# Minibinder replacements against a metagenomic peptidase

The target is a peptidase from metagenomes, possibly a single domain of it.

Target sequence: MINPTGGNVRRDAHGLGYFGSPREKMENGRIKRYRHRGRDYVCIPGQEVYIPFTAIPIRRKNPCEGYHGVIFRGRGIVGTLFYVQIEDSIINTELKEGDVIGIAEDISKKYEGVIPHVHYQIDKIDPELLISIYRMLRGRI

Starting binder: QNKKFSKRQEVVITGLLKLIAKLAPSEQAARDTVEFIAMGLSENQAEWVLKRFDKVLAEYKKEKAQ

Computed backbone of the complex, before any changes:
């Protein structure tokens, strides 16, 4: 799979963009600490965003008001991109790894101290897919 | 969810992690691949994978240093 923006992993006042990086938010008047659920790649707002692996965009999933996202499925994997504006025409159409899936938005306009980035996460991998890949590679050697 | 790998799955996945360490074009590429695998698993499975990979990578680096 590929980097959807070609940018570096996010690093700003709110922390690192790596999976599992510490995060904080205010919930019901208290600070809630949690872990980053994906990987954030720096983007240039308005740039093309590329699908990380061959998949079918199946529906929109918006992370917050004014910002957009997409869920896509392929090869036993479900993934999500946030802060990407998509056209309706790509829904239910297979995209190949590296095809344009949409245009990067500017999340820095919503949150002070956040640099522009696209959020990428893997929502689900079937463990049987991992076993199948291992057996295939093992069989070649 | 809180699913864990079976003992048989742990053996197979350890083998996969060893192949990732050996075949990836760089250490960072190997770590990226394992991180994306962990992202798609249950919390317990992800924790196990990340901890197992640290051990696998340490062993691979020791072998390579000889």
């Amino acid at each position: 799979m590929i980097n959807p923006t070609g940018g570096n992993v996010r690093r700003d006042a709110h922390g690192l963009g790596y999976f599992g990086s510490p995060r904080e938010k205010m919930e019901n008047g208290r600070i809630k600490r949690y872990r980053h659920r994906g990987r954030d790649y720096v983007c240039i707002p308005g740039q093309e965003v590329y699908i990380p692996f061959t998949a079918i965009p199946i529906r929109r999933k918006n992370p917050c008001e004014g910002y957009h996202g997409v869920i896509f499925r392929g090869r036993g994997i479900v993934g999500t991109l946030f802060y990407v504006q998509i056209e309706d025409s790509i829904i239910n159409t297979e995209l190949k790894e590296g095809d344009v899936i949409g245009i990067a938005e500017d999340i820095s306009k919503k949150y002070e101290g956040v640099i522009p980035h696209v959020h990428y996460q893997i929502d689900k991998i079937d463990p049987e897919l991992l076993i199948s890949i291992y057996r295939m590679l093992r069989g070649r050697i | 969810q809180n699913k864990k790998f079976s003992k048989r799955q742990e053996v197979v996945i350890t083998g996969l992690l060893k192949l990732i360490a050996k075949l990836a074009p760089s250490e960072q590429a190997a770590r990226d691949t394992v991180e994306f695998i962990a992202m798609g698993l249950s919390e317990n499975q992800a924790e196990w994978v990340l901890k197992r990979f640290d051990k696998v990578l340490a062993e691979y680096k020791k072998e390579k240093a000889q």

All structures and outcomes here come from computed predictions, and none has been measured.

## Binder helices 1 and 2

In the event of F5→P/L19→V, affinity for the target will probably fall sharply from that of the starting binder, the initial template. Binder F5, in a loop, has no stable contact, whereas L19 in helix 1 rests against target Y134, L137 and I141. The mutant cannot be placed reliably. Valine may be too short for this hydrophobic patch, although proline could also disturb the backbone.

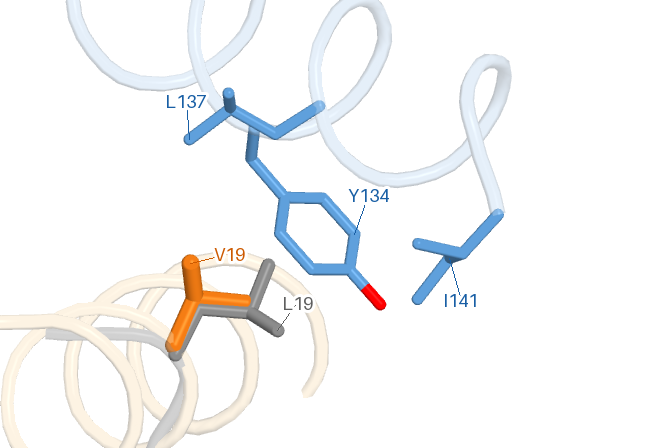
L19→V overlaid on the template's pose near target Y134, L137 and I141, with the old side chain gray, the new one orange and target residues blue. These views use one predicted model apiece and draw its polar contacts as dashes; the text follows the consensus of the predictions, so the two can differ.

Carrying F36→N/A38→M, the binder is probably much weaker than the template. In binder helix 2, F36 nestles among target M1, R39, Y120 and I122, while A38 only grazes target F19. No dependable complex emerges. A small, polar asparagine would replace the ring poorly, but methionine's share in the loss is unknown.

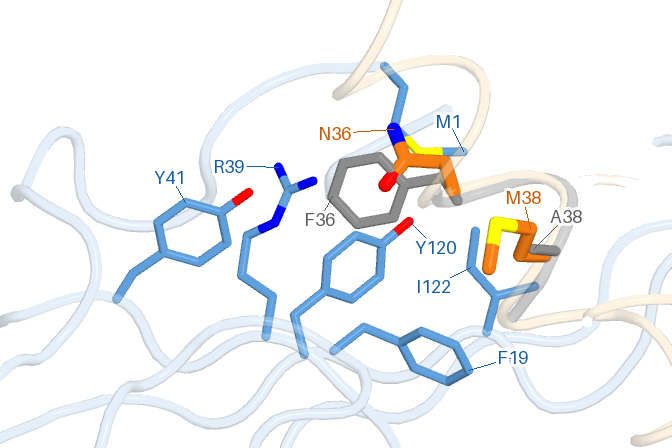
F36→N/A38→M with target M1, F19, R39, Y120 and I122.

For F36→Y/A38→S, the predicted affinity shows a large decline from the template. Tyrosine retains the ring, yet the binding mode again becomes uncertain. Its hydroxyl may lack room or a partner near target Y120 and I122, and serine may also make the binder helix less stable.

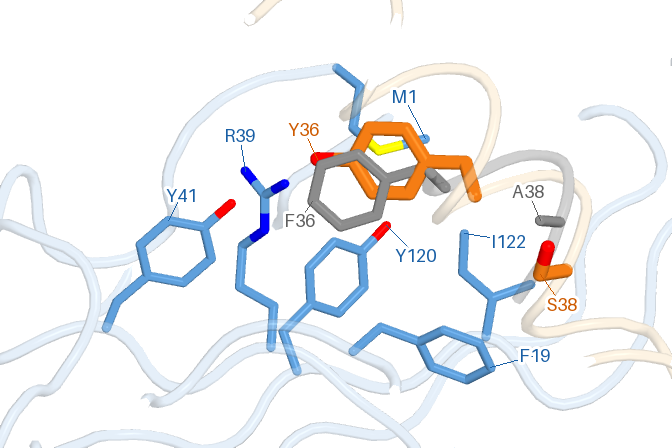
F36→Y/A38→S with target M1, F19, R39, Y120 and I122.

The predicted effect of G15→Q/E35→Y on binding is strongly negative. Binder G15 lightly brushes target Y134, and binder E35 lies against target F19 while forming a salt bridge with target R39. The mutant has no trustworthy placement. Tyrosine cannot keep that charge pair, and glutamine may crowd the space glycine leaves open.

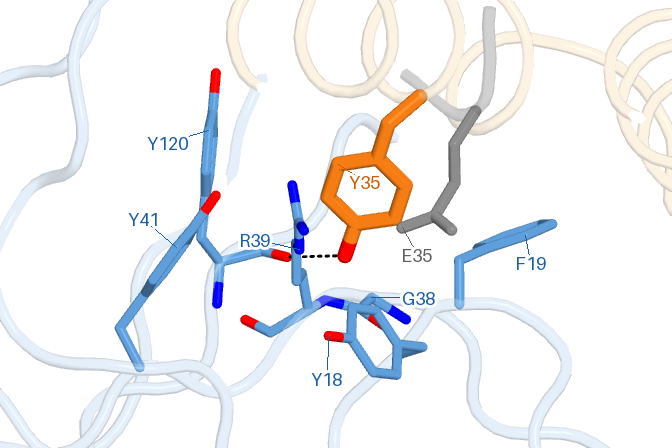
E35→Y with target Y18, F19, G38 and R39.

## Helix 2 and the turn into helix 3

With Q9→R/L41→M, affinity will probably decrease. Neither glutamine nor arginine at binder position 9 engages the target consistently. Loop residue L41 skims target L130, and methionine adds only a glancing contact with target R37. Meanwhile, binder G40 loses its backbone hydrogen bond to the backbone of target I125, a plausible cause of the decline.

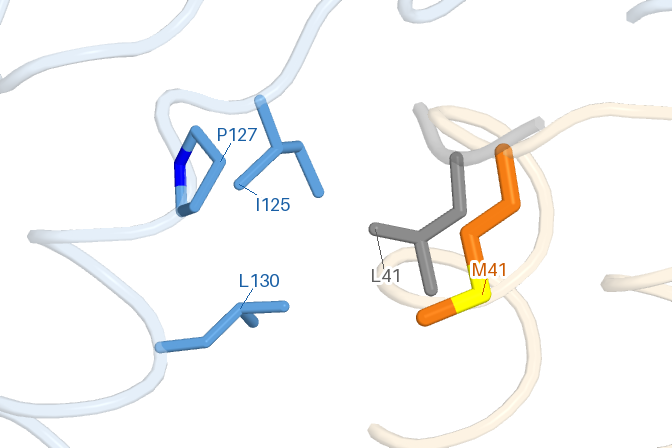
L41→M with target I125, P127 and L130.

Carrying F36→I alone, the binder is probably weaker than the template. The phenylalanine's packing against target M1, R39, Y120 and I122 gives way to an uncertain pose. Isoleucine is also hydrophobic, so this isolated replacement suggests that the site needs the reach and flat shape of the ring.

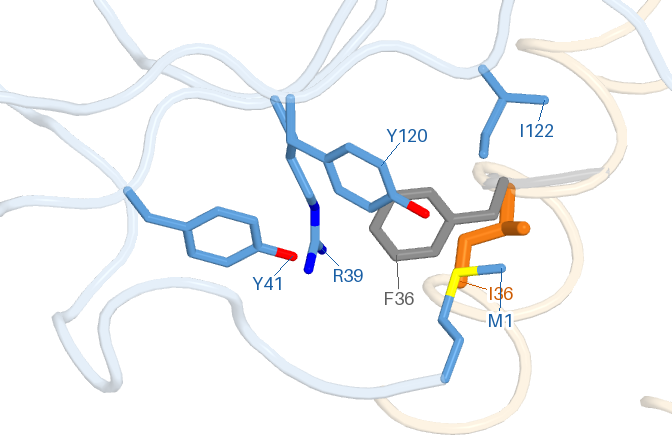
F36→I with target M1, R39, Y120 and I122.

Predicted affinity for E35→R/F36→L lies far below the template's. The mutant, which cannot be positioned with confidence, puts a positive charge where glutamate pairs with target R39 and removes the neighboring ring. Charge repulsion and poorer filling of the site could both contribute.

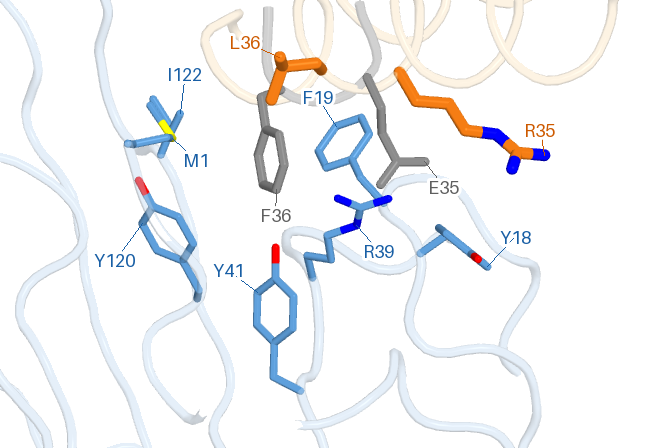
E35→R/F36→L with target F19, R39, Y120 and I122.

The modelled effect of I37→N/M39→L on binding is strongly negative. Binder I37 covers target L130, and binder M39 fits among target F19, G38, Q121 and I122. No reliable arrangement remains. Asparagine is a poor partner for leucine, and a branched leucine may not fit where the flexible methionine does.

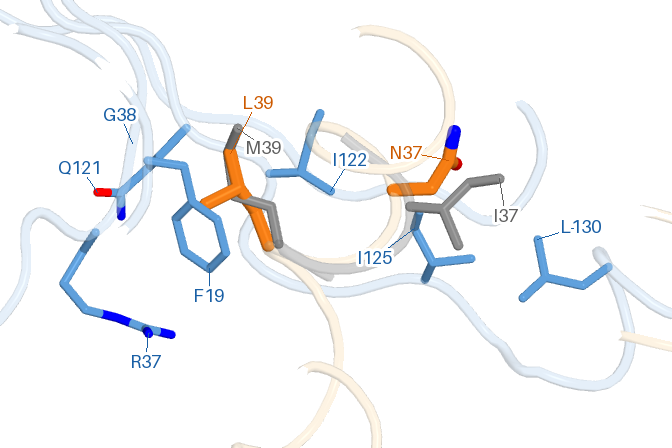
I37→N/M39→L overlaid on the template's pose near target F19, G38, Q121, I122 and L130.

In the event of E43→D, affinity will probably increase, and this mutant becomes the template. Neither acid holds a steady target contact in this comparison, so contacts do not explain the gain. Aspartate near the start of binder helix 3 might favor the local backbone shape.

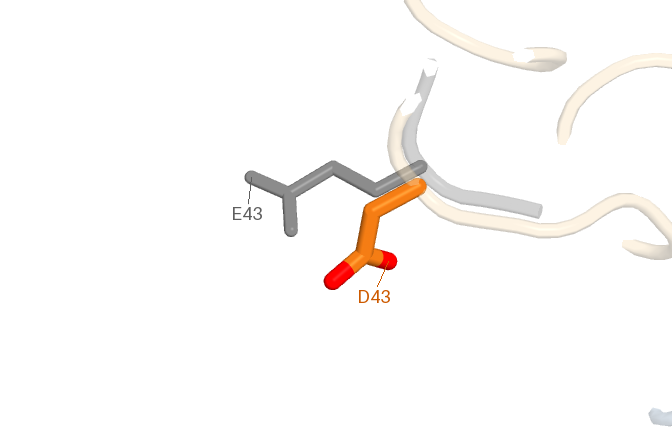
E43→D, with no target residue close enough to be drawn.

## The faces opposite target I131 and I122

Carrying V12→W/F36→W, the binder is probably far weaker than the template. Binder V12 meets target I131 and Y134, and F36 here contacts target M1, R39 and Y120. With tryptophan at both positions, the complex is no longer well defined. Either bulky ring could hold its helix away from the target.

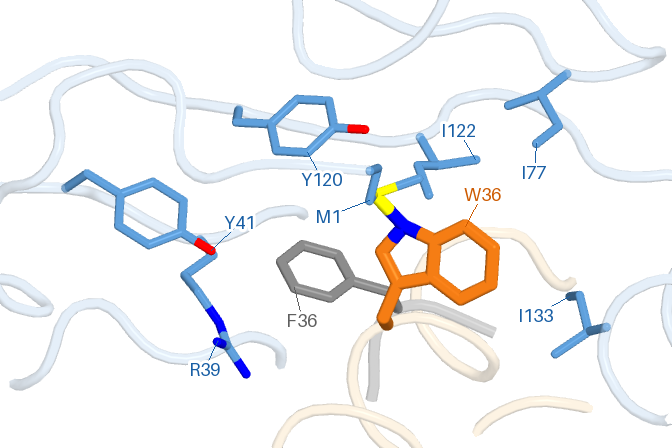
F36→W with target M1, R39, Y120 and I122.

For Q9→E/V12→A, the predicted affinity improves on the template, and both replacements are carried forward. Binder Q9 only brushes target P127 and I131, whereas E9 packs against I131 despite the nearby negative charge of target E128. Alanine preserves valine's contacts with target I131 and Y134. Binder I13 now reaches target L130, and binder R8 forms a salt bridge with target E128, though it also approaches the positive target R135. A smaller residue 12 may let helix 1 settle closer.

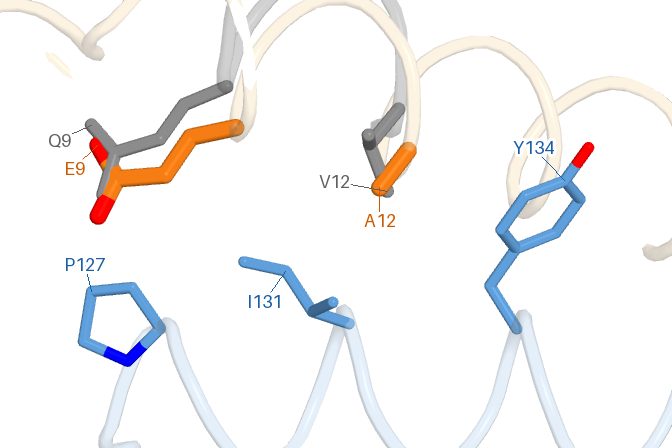
Q9→E/V12→A with target P127, I131 and Y134.

The expected effect of E9→D/M39→K on binding is strongly negative, and the pose becomes unreliable. Aspartate may be too short to keep glutamate's contact with target I131. Lysine brings a charge into the methionine's site beside target F19 and I122, where burying it would probably be costly.

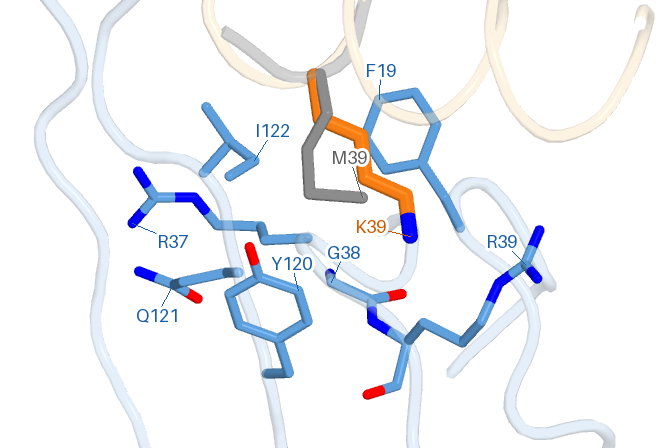
M39→K overlaid on the template's pose near target F19, G38, Q121 and I122.

With R8→K/I13→V, affinity will probably drop steeply. Lysine keeps the positive charge but not the salt bridge to target E128, and valine loses touch with target L130. The unfavorable approach to target R135 disappears and binder F36 gains contact with target I122, apparently without compensating. Both new side chains may simply reach too little.

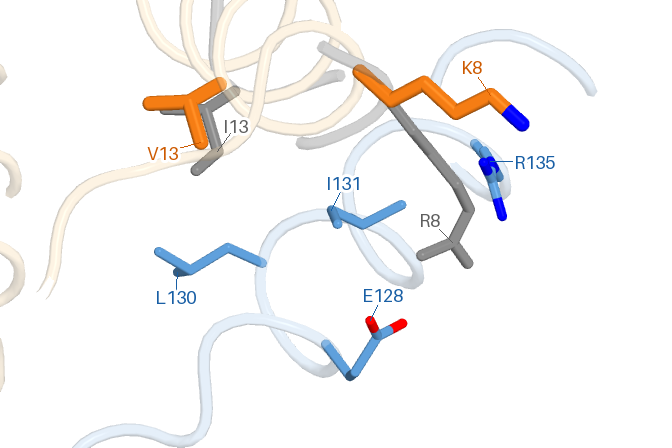
R8→K/I13→V with target E128, L130, I131 and R135.

Carrying F36→W/A38→W, the binder is probably much weaker than the template. No convincing complex is obtained once both the ring beside target Y120 and the alanine at the edge of target F19 are enlarged. Crowding is plausible, but tryptophan at binder position 36 is never tested alone.

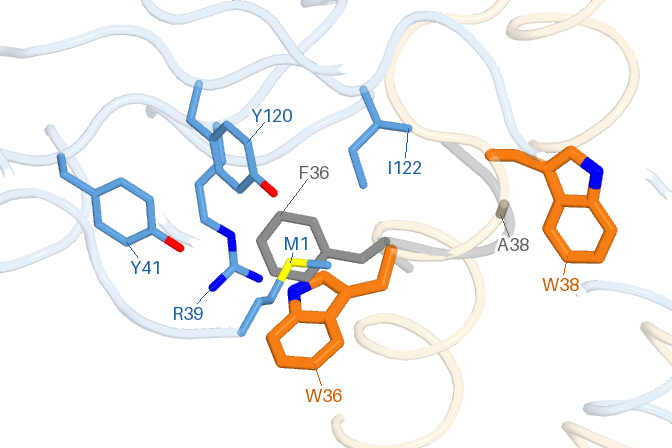
F36→W/A38→W with target M1, R39, Y120 and I122.

## Helix 1 along target E128 to L137

For E9→Q, the predicted affinity shows no real departure from the template, which keeps E9. Glutamine retains the packing against target I131 and removes the like-charge pairing with target E128. Charge here thus seems to matter little, suggesting that the earlier gain from Q9→E/V12→A owes more to alanine.

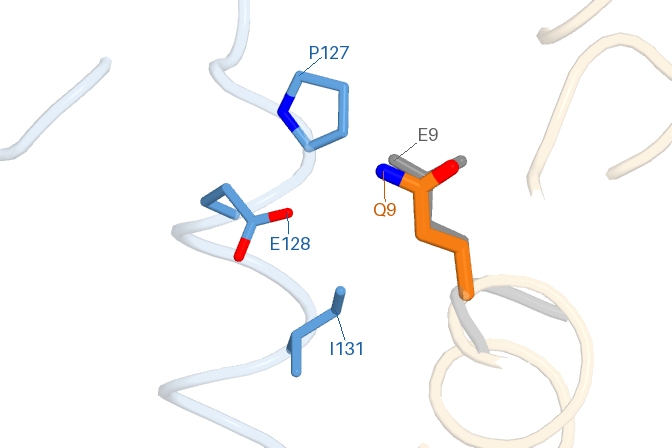
E9→Q with target P127, E128 and I131.

The predicted effect of A12→P/V34→A on binding is positive, and this mutant becomes the template. Proline, like alanine, sits against target I131 and Y134, while binder position 34 in helix 2 has no persistent contact before or after. Binder R8 no longer lies close to target R135. Reduced repulsion or a compact proline fit may help, but neither replacement can be credited separately.

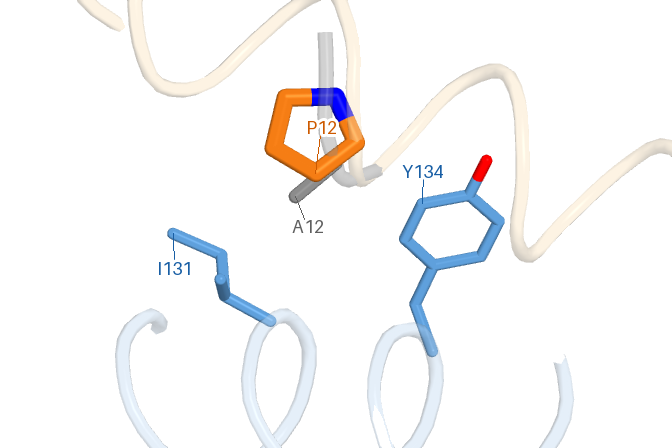
A12→P with target I131 and Y134.

In the event of G15→H/L16→I, affinity will probably decrease greatly. Histidine turns glycine's faint contact with target Y134 into packing and a hydrogen bond, and isoleucine keeps leucine's contacts with target L130 and Y134. However, binder L19 loses its contact with that tyrosine. The added bulk may upset the fit along helix 1, so a new hydrogen bond need not be an improvement.

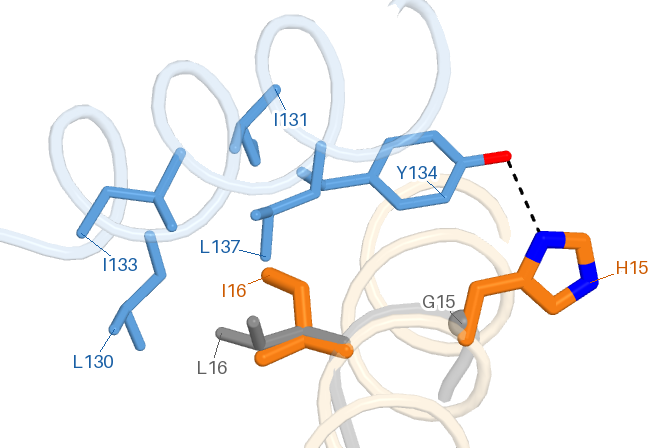
G15→H/L16→I with target L130, I131, I133, Y134 and L137.

Carrying I13→V/L19→Q, the binder is probably far weaker than the template. Binder I13 rests on target L130, and binder L19 on target Y134 and L137, but the mutant has no credible placement. Shortening one side chain and making the other polar probably erodes this hydrophobic face.

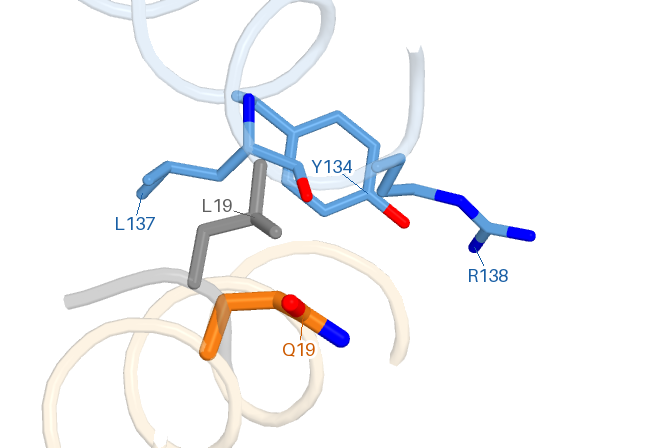
L19→Q with target Y134, L137 and R138.

## What the target wants

The best design combines Q9→E, V12→P, V34→A and E43→D, and is predicted to bind far better than the start, with a confidently modelled interface.

Final binder: QNKKFSKREEVPITGLLKLIAKLAPSEQAARDTAEFIAMGLSDNQAEWVLKRFDKVLAEYKKEKAQ

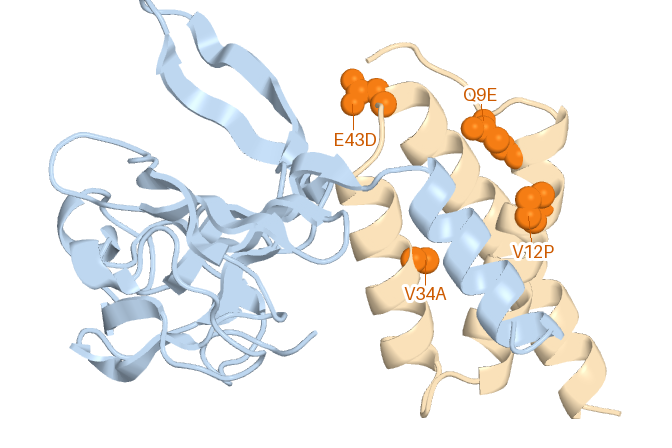
The final complex, with the target pale blue, the binder pale orange and side chains that differ from the start as orange spheres.

On binder helix 1, the predictions favor a compact residue 12, proline or alanine, against target I131 and Y134. They also favor keeping hydrophobic I13, L16 and L19 along target L130, Y134 and L137, with glycine at position 15. Binder position 9 accepts glutamate or glutamine against target I131. Arginine at binder position 8 is worth retaining, although its salt bridge is not a steady feature of the final model.

On binder helix 2, the predictions favor F36 among target M1, R39, Y120 and I122, I37 on target L130, and M39 between target F19 and I122. Acidic binder residues complement the target's arginines: D32 and E35 pair with R39, and in the final model D43 pairs with R37. Binder G40 supplies the backbone hydrogen bond to target I125.

The predictions argue against replacing binder F36, enlarging binder positions 12 or 15 with bulky groups, shortening the hydrophobic side chains at 13 and 19, putting polar groups in the hydrophobic sites, or removing the acid facing target R39. Apart from F36→I, these warnings rest on paired replacements, so the cost of each individual change remains uncertain.